Substitutions in an antibody Fv directed at a copper chaperone from Leptospira stimsonii

The target is a copper chaperone from Leptospira stimsonii, whose residues are written without a prefix: MLEFQVENLSCGSCANVISRAIKTIDPNVQVSVDVASQIVRVESGRSGKELANLIEECGYPVSKSAVV

The starting Fv, with heavy (H:) and light (L:) chains each numbered sequentially, is: VH: EVQLVESGGALVQPGRSLRLSCAASGFTYGPYLLHWVRQAPGKGLEWVSGIDSISGNKGYADSVKGRFTISRDNAKNSLYLQVNSLRAEDTALYYCVKQPFFGGSSSDYDEQHNYWGQGTLVTVSS VL: DIVMTQFPLSLPVTPGEPASISCRSSQSLGGKPLFIVVDWYLQKPGQSPQLLIYLDSRRASGVPDRFSGSGSGTDFTLKISRVEAEDVGVYYCMQENRPTTFGQGTRLEIK

Structure prediction before any mutation:
Amino acid sequence: MLEFQVENLSCGSCANVISRAIKTIDPNVQVSVDVASQIVRVESGRSGKELANLIEECGYPVSKSAVV
Amino acid sequence: EVQLVESGGALVQPGRSLRLSCAASGFTYGPYLLHWVRQAPGKGLEWVSGIDSISGNKGYADSVKGRFTISRDNAKNSLYLQVNSLRAEDTALYYCVKQPFFGGSSSDYDEQHNYWGQGTLVTVSS
Amino acid sequence: DIVMTQFPLSLPVTPGEPASISCRSSQSLGGKPLFIVVDWYLQKPGQSPQLLIYLDSRRASGVPDRFSGSGSGTDFTLKISRVEAEDVGVYYCMQENRPTTFGQGTRLEIK
Repeated sequence: MLEFQVENLSCGSCANVISRAIKTIDPNVQVSVDVASQIVRVESGRSGKELANLIEECGYPVSKSAVV
Repeated sequence: EVQLVESGGALVQPGRSLRLSCAASGFTYGPYLLHWVRQAPGKGLEWVSGIDSISGNKGYADSVKGRFTISRDNAKNSLYLQVNSLRAEDTALYYCVKQPFFGGSSSDYDEQHNYWGQGTLVTVSS
Repeated sequence: DIVMTQFPLSLPVTPGEPASISCRSSQSLGGKPLFIVVDWYLQKPGQSPQLLIYLDSRRASGVPDRFSGSGSGTDFTLKISRVEAEDVGVYYCMQENRPTTFGQGTRLEIK
């Protein structure tokens, strides 16, 4: 599971947006967010760079990523 | 079937507070999002606030940040919106909305409806 | 916030004829296209809104196949192939990115 430190998370529906984007390359992705900590969590076999690019395309700049 | 019933709307003076409630019944499978969406008389829809059933993430529109607080009570299947420092522009019909959470597997997308209550009217007038 | 602009705002239609409603998003990010996906709602007179289309193009359960949606980039379209009397109401596009925003609505009326 990958965690991404981001900006601009505003509510839980952000997980829906990010999930829709990543499902173009991984239809089984699972996404959750923590708005208070500004973290996106992604369960996917795709690379962190690939996922970070998609998250940024949704409007959420990524400052850090980590495997957890 | 899912039913959402809002209450707590009233006619109040500017600067006052109200607590809006939404009683939910008839659960569906999977995680969900709960929202407040408002509609000023003769106007379009405006999202106000949301909370999710997974992590309890809360979000607010800029127009209400610092004045409105969303919460839920799982034991009562209820959603609340505390609306403080009310202004004339907060006059609206306030809908409670249940939306499917699409952050899970692709099967979570396909068969669930959004559910809306009938709304509760808040009128802010001096 | 991402602004969703609908046109037309008023759409009188003869029964049996097609109708098309457009929605445009305001934002791109850093020289790359911003990923926006749109849902469409119908608010019939005196009723709460109901979901018609999600993920740009997927019909919600119970929605007739005369409704279709499409979108790319910043431009999104709802089409009704043959308008019926029950289709009267206000149509809203919606996106869920930072934060959720709706278009201003398109009132469809029968002429």

All structures and changes in binding described here come from prediction, and none has been measured.

Trial 1. With H:Ser105Pro in CDR-H3, the Fv is expected to be a stronger binder than the starting design. The serine only grazes Lys23, Val29 and Gln30, whereas proline rests against Asn28 and Gln30. Its ring probably offers a better packing surface and may also stiffen this glycine- and serine-rich loop. The variant becomes the baseline.

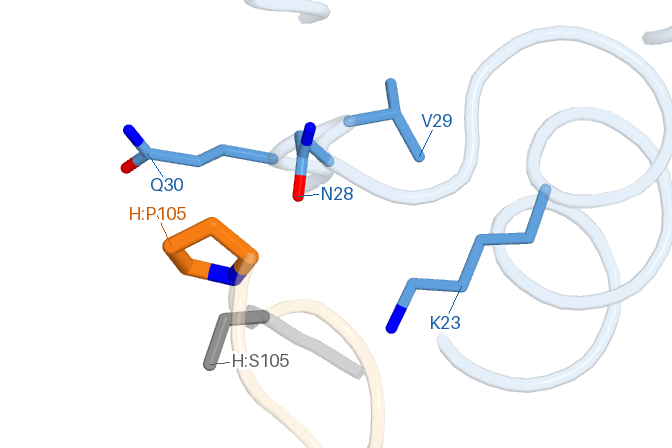
H:Ser105Pro beside Lys23, Asn28, Val29 and Gln30, with the old side chain gray, the new one orange and target residues blue. Each close-up shows one of several predicted models, with close polar atoms joined by dashes; the description keeps to bonds found in a majority of the models.

Trial 2. Combining H:Lys58Ile, H:Gly59His and L:Pro99Asn is expected to give a much weaker binder, so the baseline stands. The original residues, in CDR-H2 and CDR-L3, all lightly touch the target loop around Ser10. The variant cannot be placed reliably on the target. Histidine may crowd that loop, but its effect is not isolated.

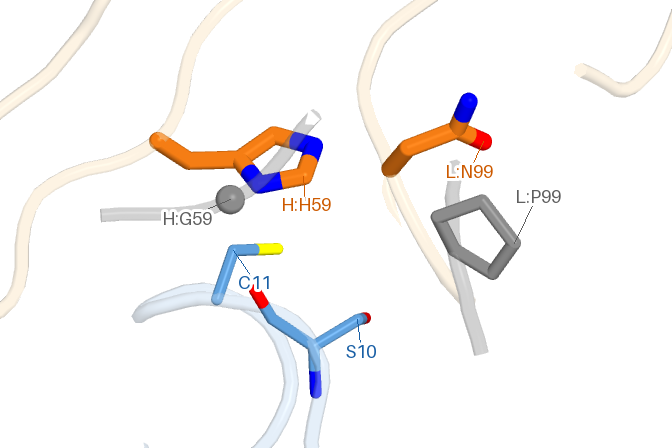
H:Gly59His and L:Pro99Asn near Ser10 and Cys11.

Trial 3. H:Phe102Met and L:Leu34Lys together yield what is expected to be a much stronger binder, and both enter the baseline. In CDR-H3, methionine keeps the phenylalanine's packing against Asn16 and its backbone hydrogen bonds to Asn16, Ser19 and Lys23. In CDR-L1, leucine's marginal contact with Glu57 gives way to packing and a backbone-to-backbone hydrogen bond, while neighbouring L:Phe35 gains contact with Leu54 and Glu57. Lysine plausibly suits this acidic helix end, although neither substitution is tested alone.

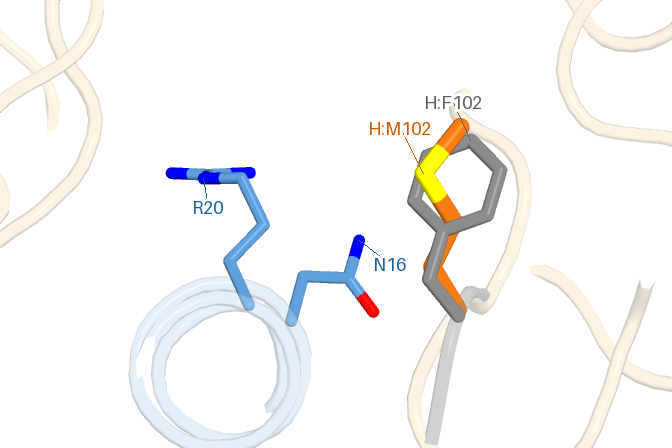
H:Phe102Met with Asn16 and Arg20.

Trial 4. H:Leu33Tyr, in CDR-H1, is expected to make the Fv a much weaker binder and is not kept. Tyrosine covers Gly12 and Ser13 as leucine does, and adds a hydrogen bond to the Gly12 backbone. However, H:Asn57 loses its packing against Val33, and H:Phe101 loses Ala15. Accommodating the tyrosine may cost its neighbours more than the new bond returns.

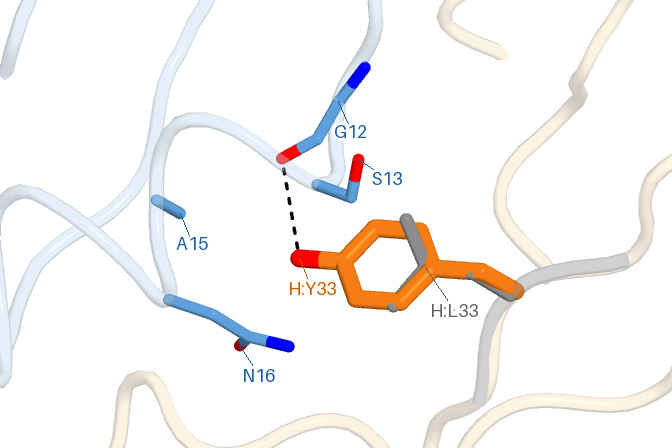
H:Leu33Tyr beside Gly12, Ser13, Ala15 and Asn16.

Trial 5. A much weaker binder is expected from H:Gly103Leu, leaving the baseline unchanged. This CDR-H3 glycine hydrogen-bonds, backbone to backbone, with Val31 in a target strand. With leucine, no dependable binding arrangement emerges. Such a close main-chain approach probably leaves little space for a side chain.

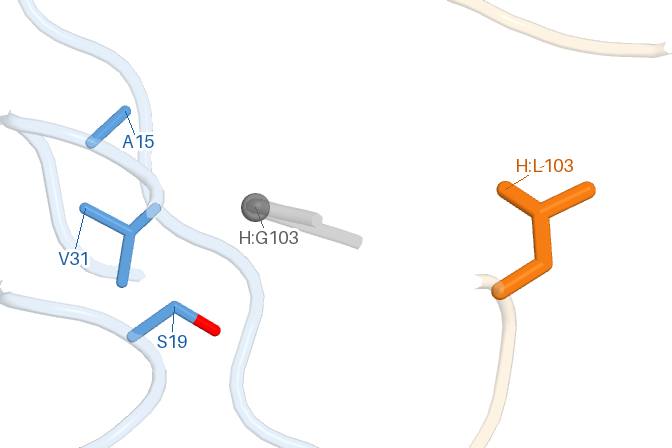
H:Gly103Leu overlaid on the baseline complex, near Ala15, Ser19 and Val31.

Trial 6. The variant carrying H:Leu33Phe, H:Phe101Tyr and L:Pro33Val is expected to be a stronger binder and becomes the baseline. In CDR-H3, H:Tyr101 trades packing against Ala15 for hydrogen bonds to Gln30 and the Val31 backbone. H:Phe33 still covers Gly12 and Ser13, and L:Val33 remains peripheral, near Glu57 and Cys58. The new bonds to the strand may explain the gain, but the credit cannot be divided. Since a ring is tolerated at H:33 here, the difficulty in trial 4 may lie with tyrosine's hydroxyl.

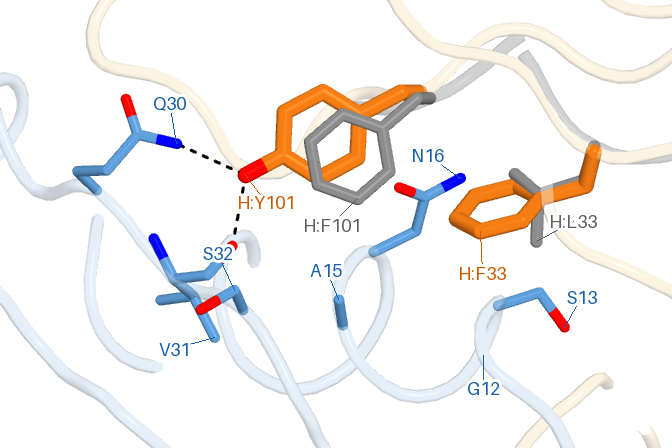
H:Phe101Tyr and H:Leu33Phe among Gly12, Ser13, Ala15, Gln30 and Val31.

Trial 7. Pairing H:Lys58Arg with L:Leu55Pro is expected to produce a weaker binder, and neither is retained. Arginine, like lysine, only brushes Ser10 and Val35, and the proline in CDR-L2 preserves packing against Arg20. The changes appear in CDR-L1, where backbone bonding to Glu57 passes from L:Lys34 and L:Phe35 to L:Gly30 and L:Lys32. This suggests an indirect cost from rearranging that loop.

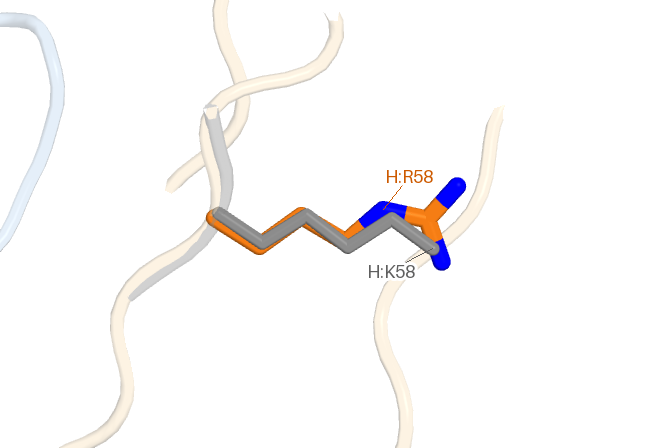
H:Lys58Arg, with no target residue near enough to be drawn.

Trial 8. With H:Gly103Ser and H:Ser106Glu, both in CDR-H3, the design is expected to be a much weaker binder and is set aside. The Fv sits differently on the target. H:Ser103 lacks the glycine's bond to Val31 and merely skims Val33, while the faint contact at H:106 moves from Lys23 to Asn16. Loss of the strand pairing is a likely contributor, though the glutamate may also matter.

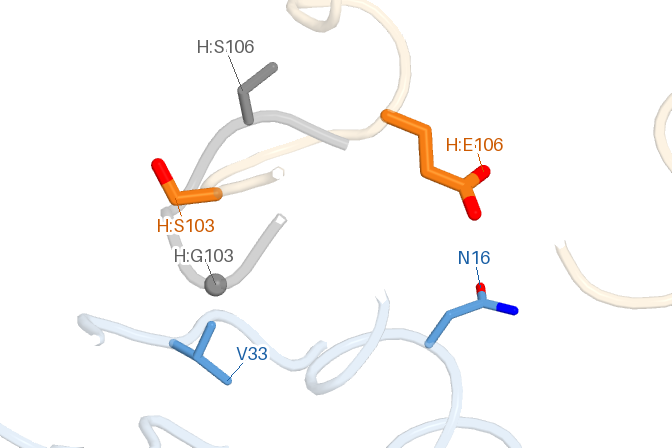
H:Gly103Ser and H:Ser106Glu near Asn16 and Val33, with the baseline Fv superimposed.

Trial 9. L:Gly31Arg, in CDR-L1, is expected to leave binding about the same, so the baseline keeps its glycine. That residue has no consistent target contact, whereas arginine hydrogen-bonds to the Cys58 backbone. The Fv also shifts: the heavy chain gains packing against Ala15, Asn16 and Arg20, but H:Trp47 leaves Cys11 and H:Asn57 loses its bond to Val33. These gains and losses may roughly cancel.

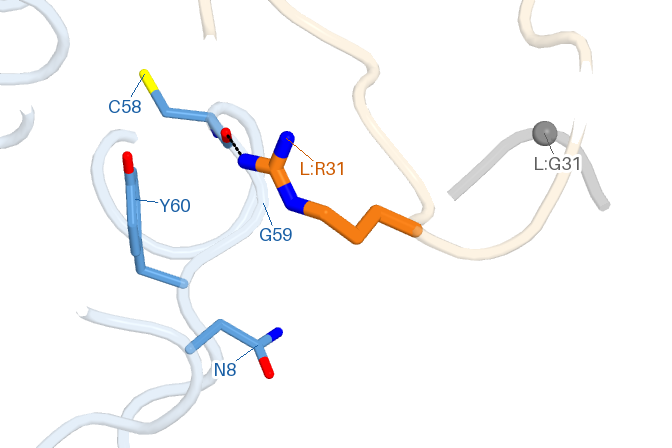
L:Gly31Arg near Asn8, Cys58, Gly59 and Tyr60, with the baseline Fv superimposed.

Trial 10. H:Gly50Ser with the reversion H:Pro105Ser is expected to be a much weaker binder and is discarded. In CDR-H2, H:50 loses its slight contact with Cys11. H:Ser105 gives up the proline's packing against Asn28 and Gln30, and the Fv shifts, breaking the bond from H:Asn57 to Val33. The result agrees with the preference for proline in trial 1, although H:Ser50 may add to the loss.

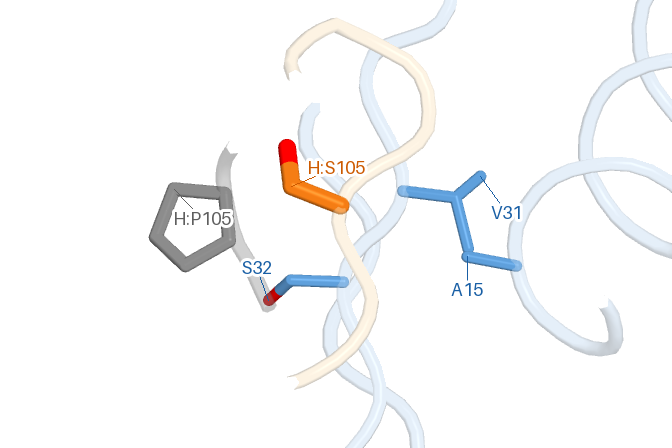
H:Pro105Ser beside Ala15, Val31 and Ser32, with the baseline Fv superimposed.

Trial 11. Introducing H:Lys58Leu, H:Gly59Tyr and H:Pro105Ser is expected to give a much weaker binder, and the baseline holds. The Fv adopts another orientation, in which H:Leu58 has no stable contact, H:Tyr59 grazes Leu9 and Ser10, and H:Ser105 loses the packing against Asn28 and Gln30. As in trial 2, a bulky residue replaces H:Gly59, which hints at limited room near Ser10 and Cys11 without proving it.

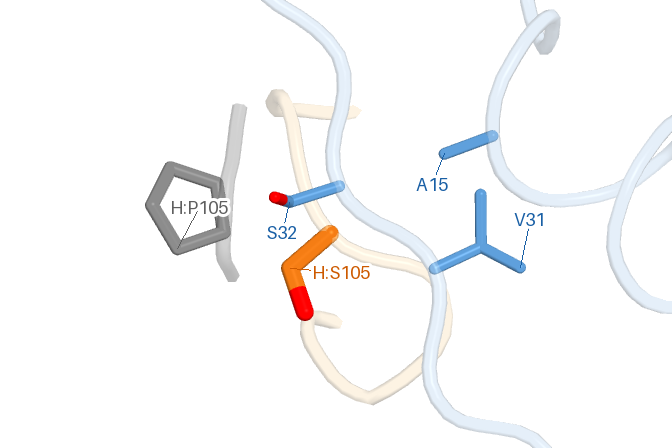
H:Pro105Ser and target residues Ala15, Val31 and Ser32, with the baseline Fv overlaid.

Trial 12. On its own, H:Gly103Ser is expected to make a much weaker binder and is not adopted. The glycine's pairing with Val31 gives way to a complex too uncertain to interpret. The glutamate of trial 8 is therefore unnecessary for a large predicted loss. Since both serine and leucine fare badly, the site probably requires glycine's small size or its unusual backbone freedom.

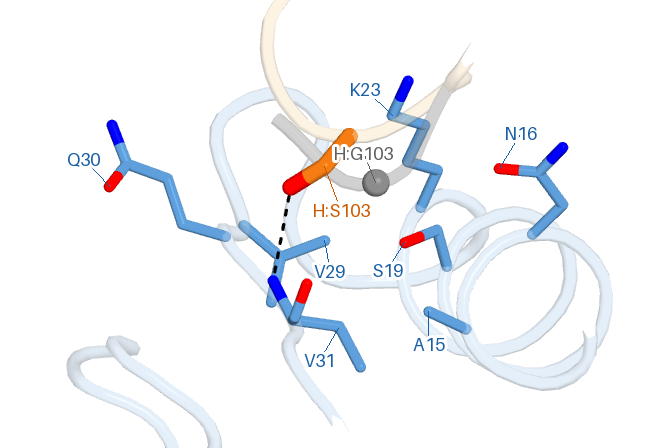
H:Gly103Ser among Ala15, Asn16, Ser19, Lys23 and Val31.

Trial 13. The H:Asn57Ser variant, altered in CDR-H2, is expected to be a much weaker binder, so asparagine stays. Asparagine lies against Gly12 and Val35 and hydrogen-bonds to the backbone of Val33 and Val35. Serine retains only the packing against Val35. Although polar, it is probably too short to replace an amide that can both donate and accept hydrogen bonds at this distance.

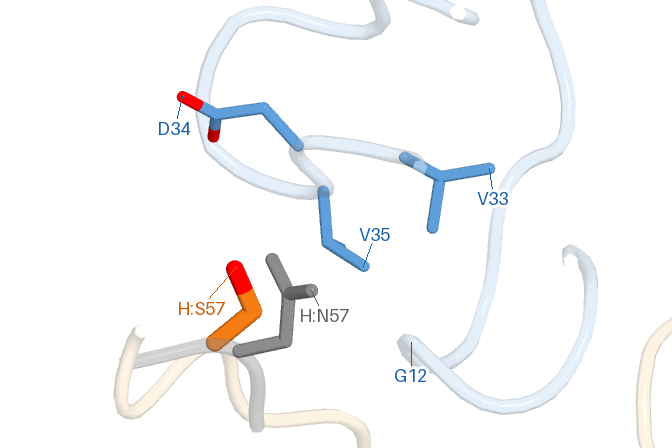
H:Asn57Ser with Gly12, Val33, Asp34 and Val35.

Trial 14. Together, H:Phe33Ser, H:Gly103Arg and L:Arg98Gly are expected to yield a much weaker binder, and none is carried forward. No trustworthy complex is obtained. In the baseline, H:Phe33 covers Gly12 and Ser13, H:Gly103 pairs with Val31, and L:Arg98 in CDR-L3 engages Asn8 and Gly59. Given trials 5 and 12, losing the glycine could suffice, so little can be inferred about the other substitutions.

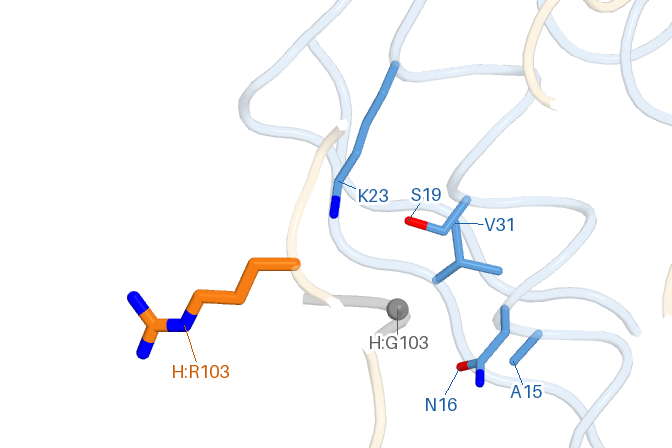
H:Gly103Arg overlaid on the baseline complex, near Ala15, Asn16, Ser19, Lys23 and Val31.

Trial 15. A much weaker binder is expected when H:Tyr101His accompanies L:Leu55Glu, and the baseline is retained. Histidine may be too short to reproduce the tyrosine's bonds to Gln30 and Val31. Glutamate might seem a good partner for Arg20, but it replaces a nonpolar surface on which that arginine rests. The variant's placement is uncertain, so contacts cannot settle either explanation.

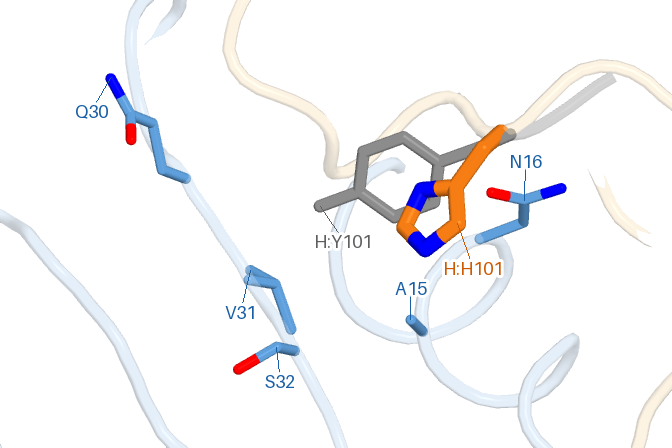
H:Tyr101His beside Ala15, Asn16, Gln30, Val31 and Ser32.

Trial 16. L:Lys32Pro combined with L:Asn97Asp is expected to be a much weaker binder and does not replace the baseline. L:Lys32 only skirts Glu56 and Glu57, whereas L:Asn97 in CDR-L3 sits against Val17 and hydrogen-bonds to the Cys58 backbone. The variant has no well-defined binding position. Possible causes include the loss of the amide donor, a more negative charge near the target's glutamates, and proline's constraint on CDR-L1.

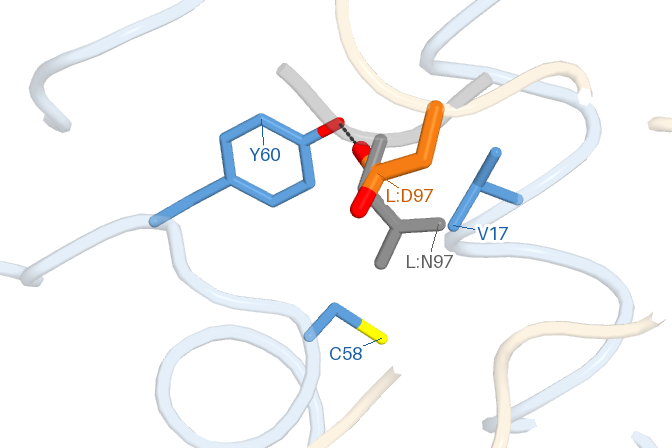
L:Asn97Asp with Val17, Cys58 and Tyr60.

The best design overall is the baseline established in trial 6: VH: EVQLVESGGALVQPGRSLRLSCAASGFTYGPYFLHWVRQAPGKGLEWVSGIDSISGNKGYADSVKGRFTISRDNAKNSLYLQVNSLRAEDTALYYCVKQPYMGGPSSDYDEQHNYWGQGTLVTVSS VL: DIVMTQFPLSLPVTPGEPASISCRSSQSLGGKVKFIVVDWYLQKPGQSPQLLIYLDSRRASGVPDRFSGSGSGTDFTLKISRVEAEDVGVYYCMQENRPTTFGQGTRLEIK

It carries H:Leu33Phe, H:Phe101Tyr, H:Phe102Met, H:Ser105Pro, L:Pro33Val and L:Leu34Lys. It is expected to be a much stronger binder than the starting Fv, and its interface is predicted with moderate confidence.

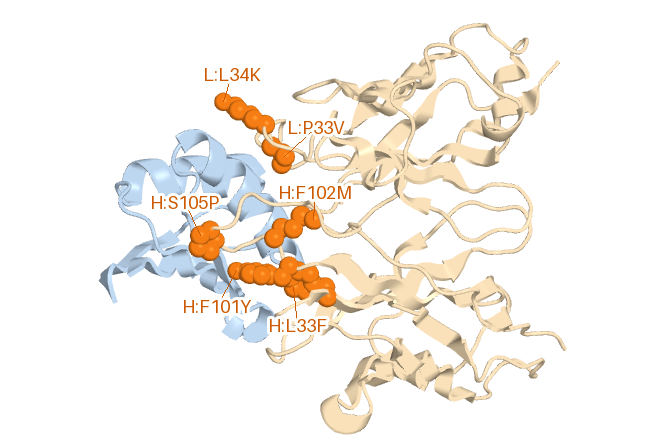
The whole final complex, with the target pale blue, the Fv pale orange and side chains that differ from the start as orange spheres.

The predictions favor a CDR-H3 that lies close against the target's strand at Gln30 and Val31 and offers its backbone to Asn16, Ser19 and Lys23 on the helix. Glycine at H:103 and proline at H:105 are supported by single substitutions, as is asparagine at H:57, which reaches the backbone of Val33 and Val35. Tyrosine at H:101, methionine at H:102 and lysine at L:34, beside Glu57, are favored only as parts of combinations. The preferred design also keeps a nonpolar side chain at H:33 over Gly12 and Ser13, surrounds Arg20 with L:Phe35, L:Val37 and L:Leu55, and presents the hydrogen-bond donors L:Asn97 and L:Arg98 to the backbone of Cys58 and Gly59.

The predictions argue most directly against replacing H:Gly103, shortening H:Asn57 to serine or placing tyrosine at H:33. Less certainly, they disfavor bulk at H:59, proline or glutamate at L:55, and aspartate at L:97. An added hydrogen bond need not improve predicted binding when existing contacts are lost along the way.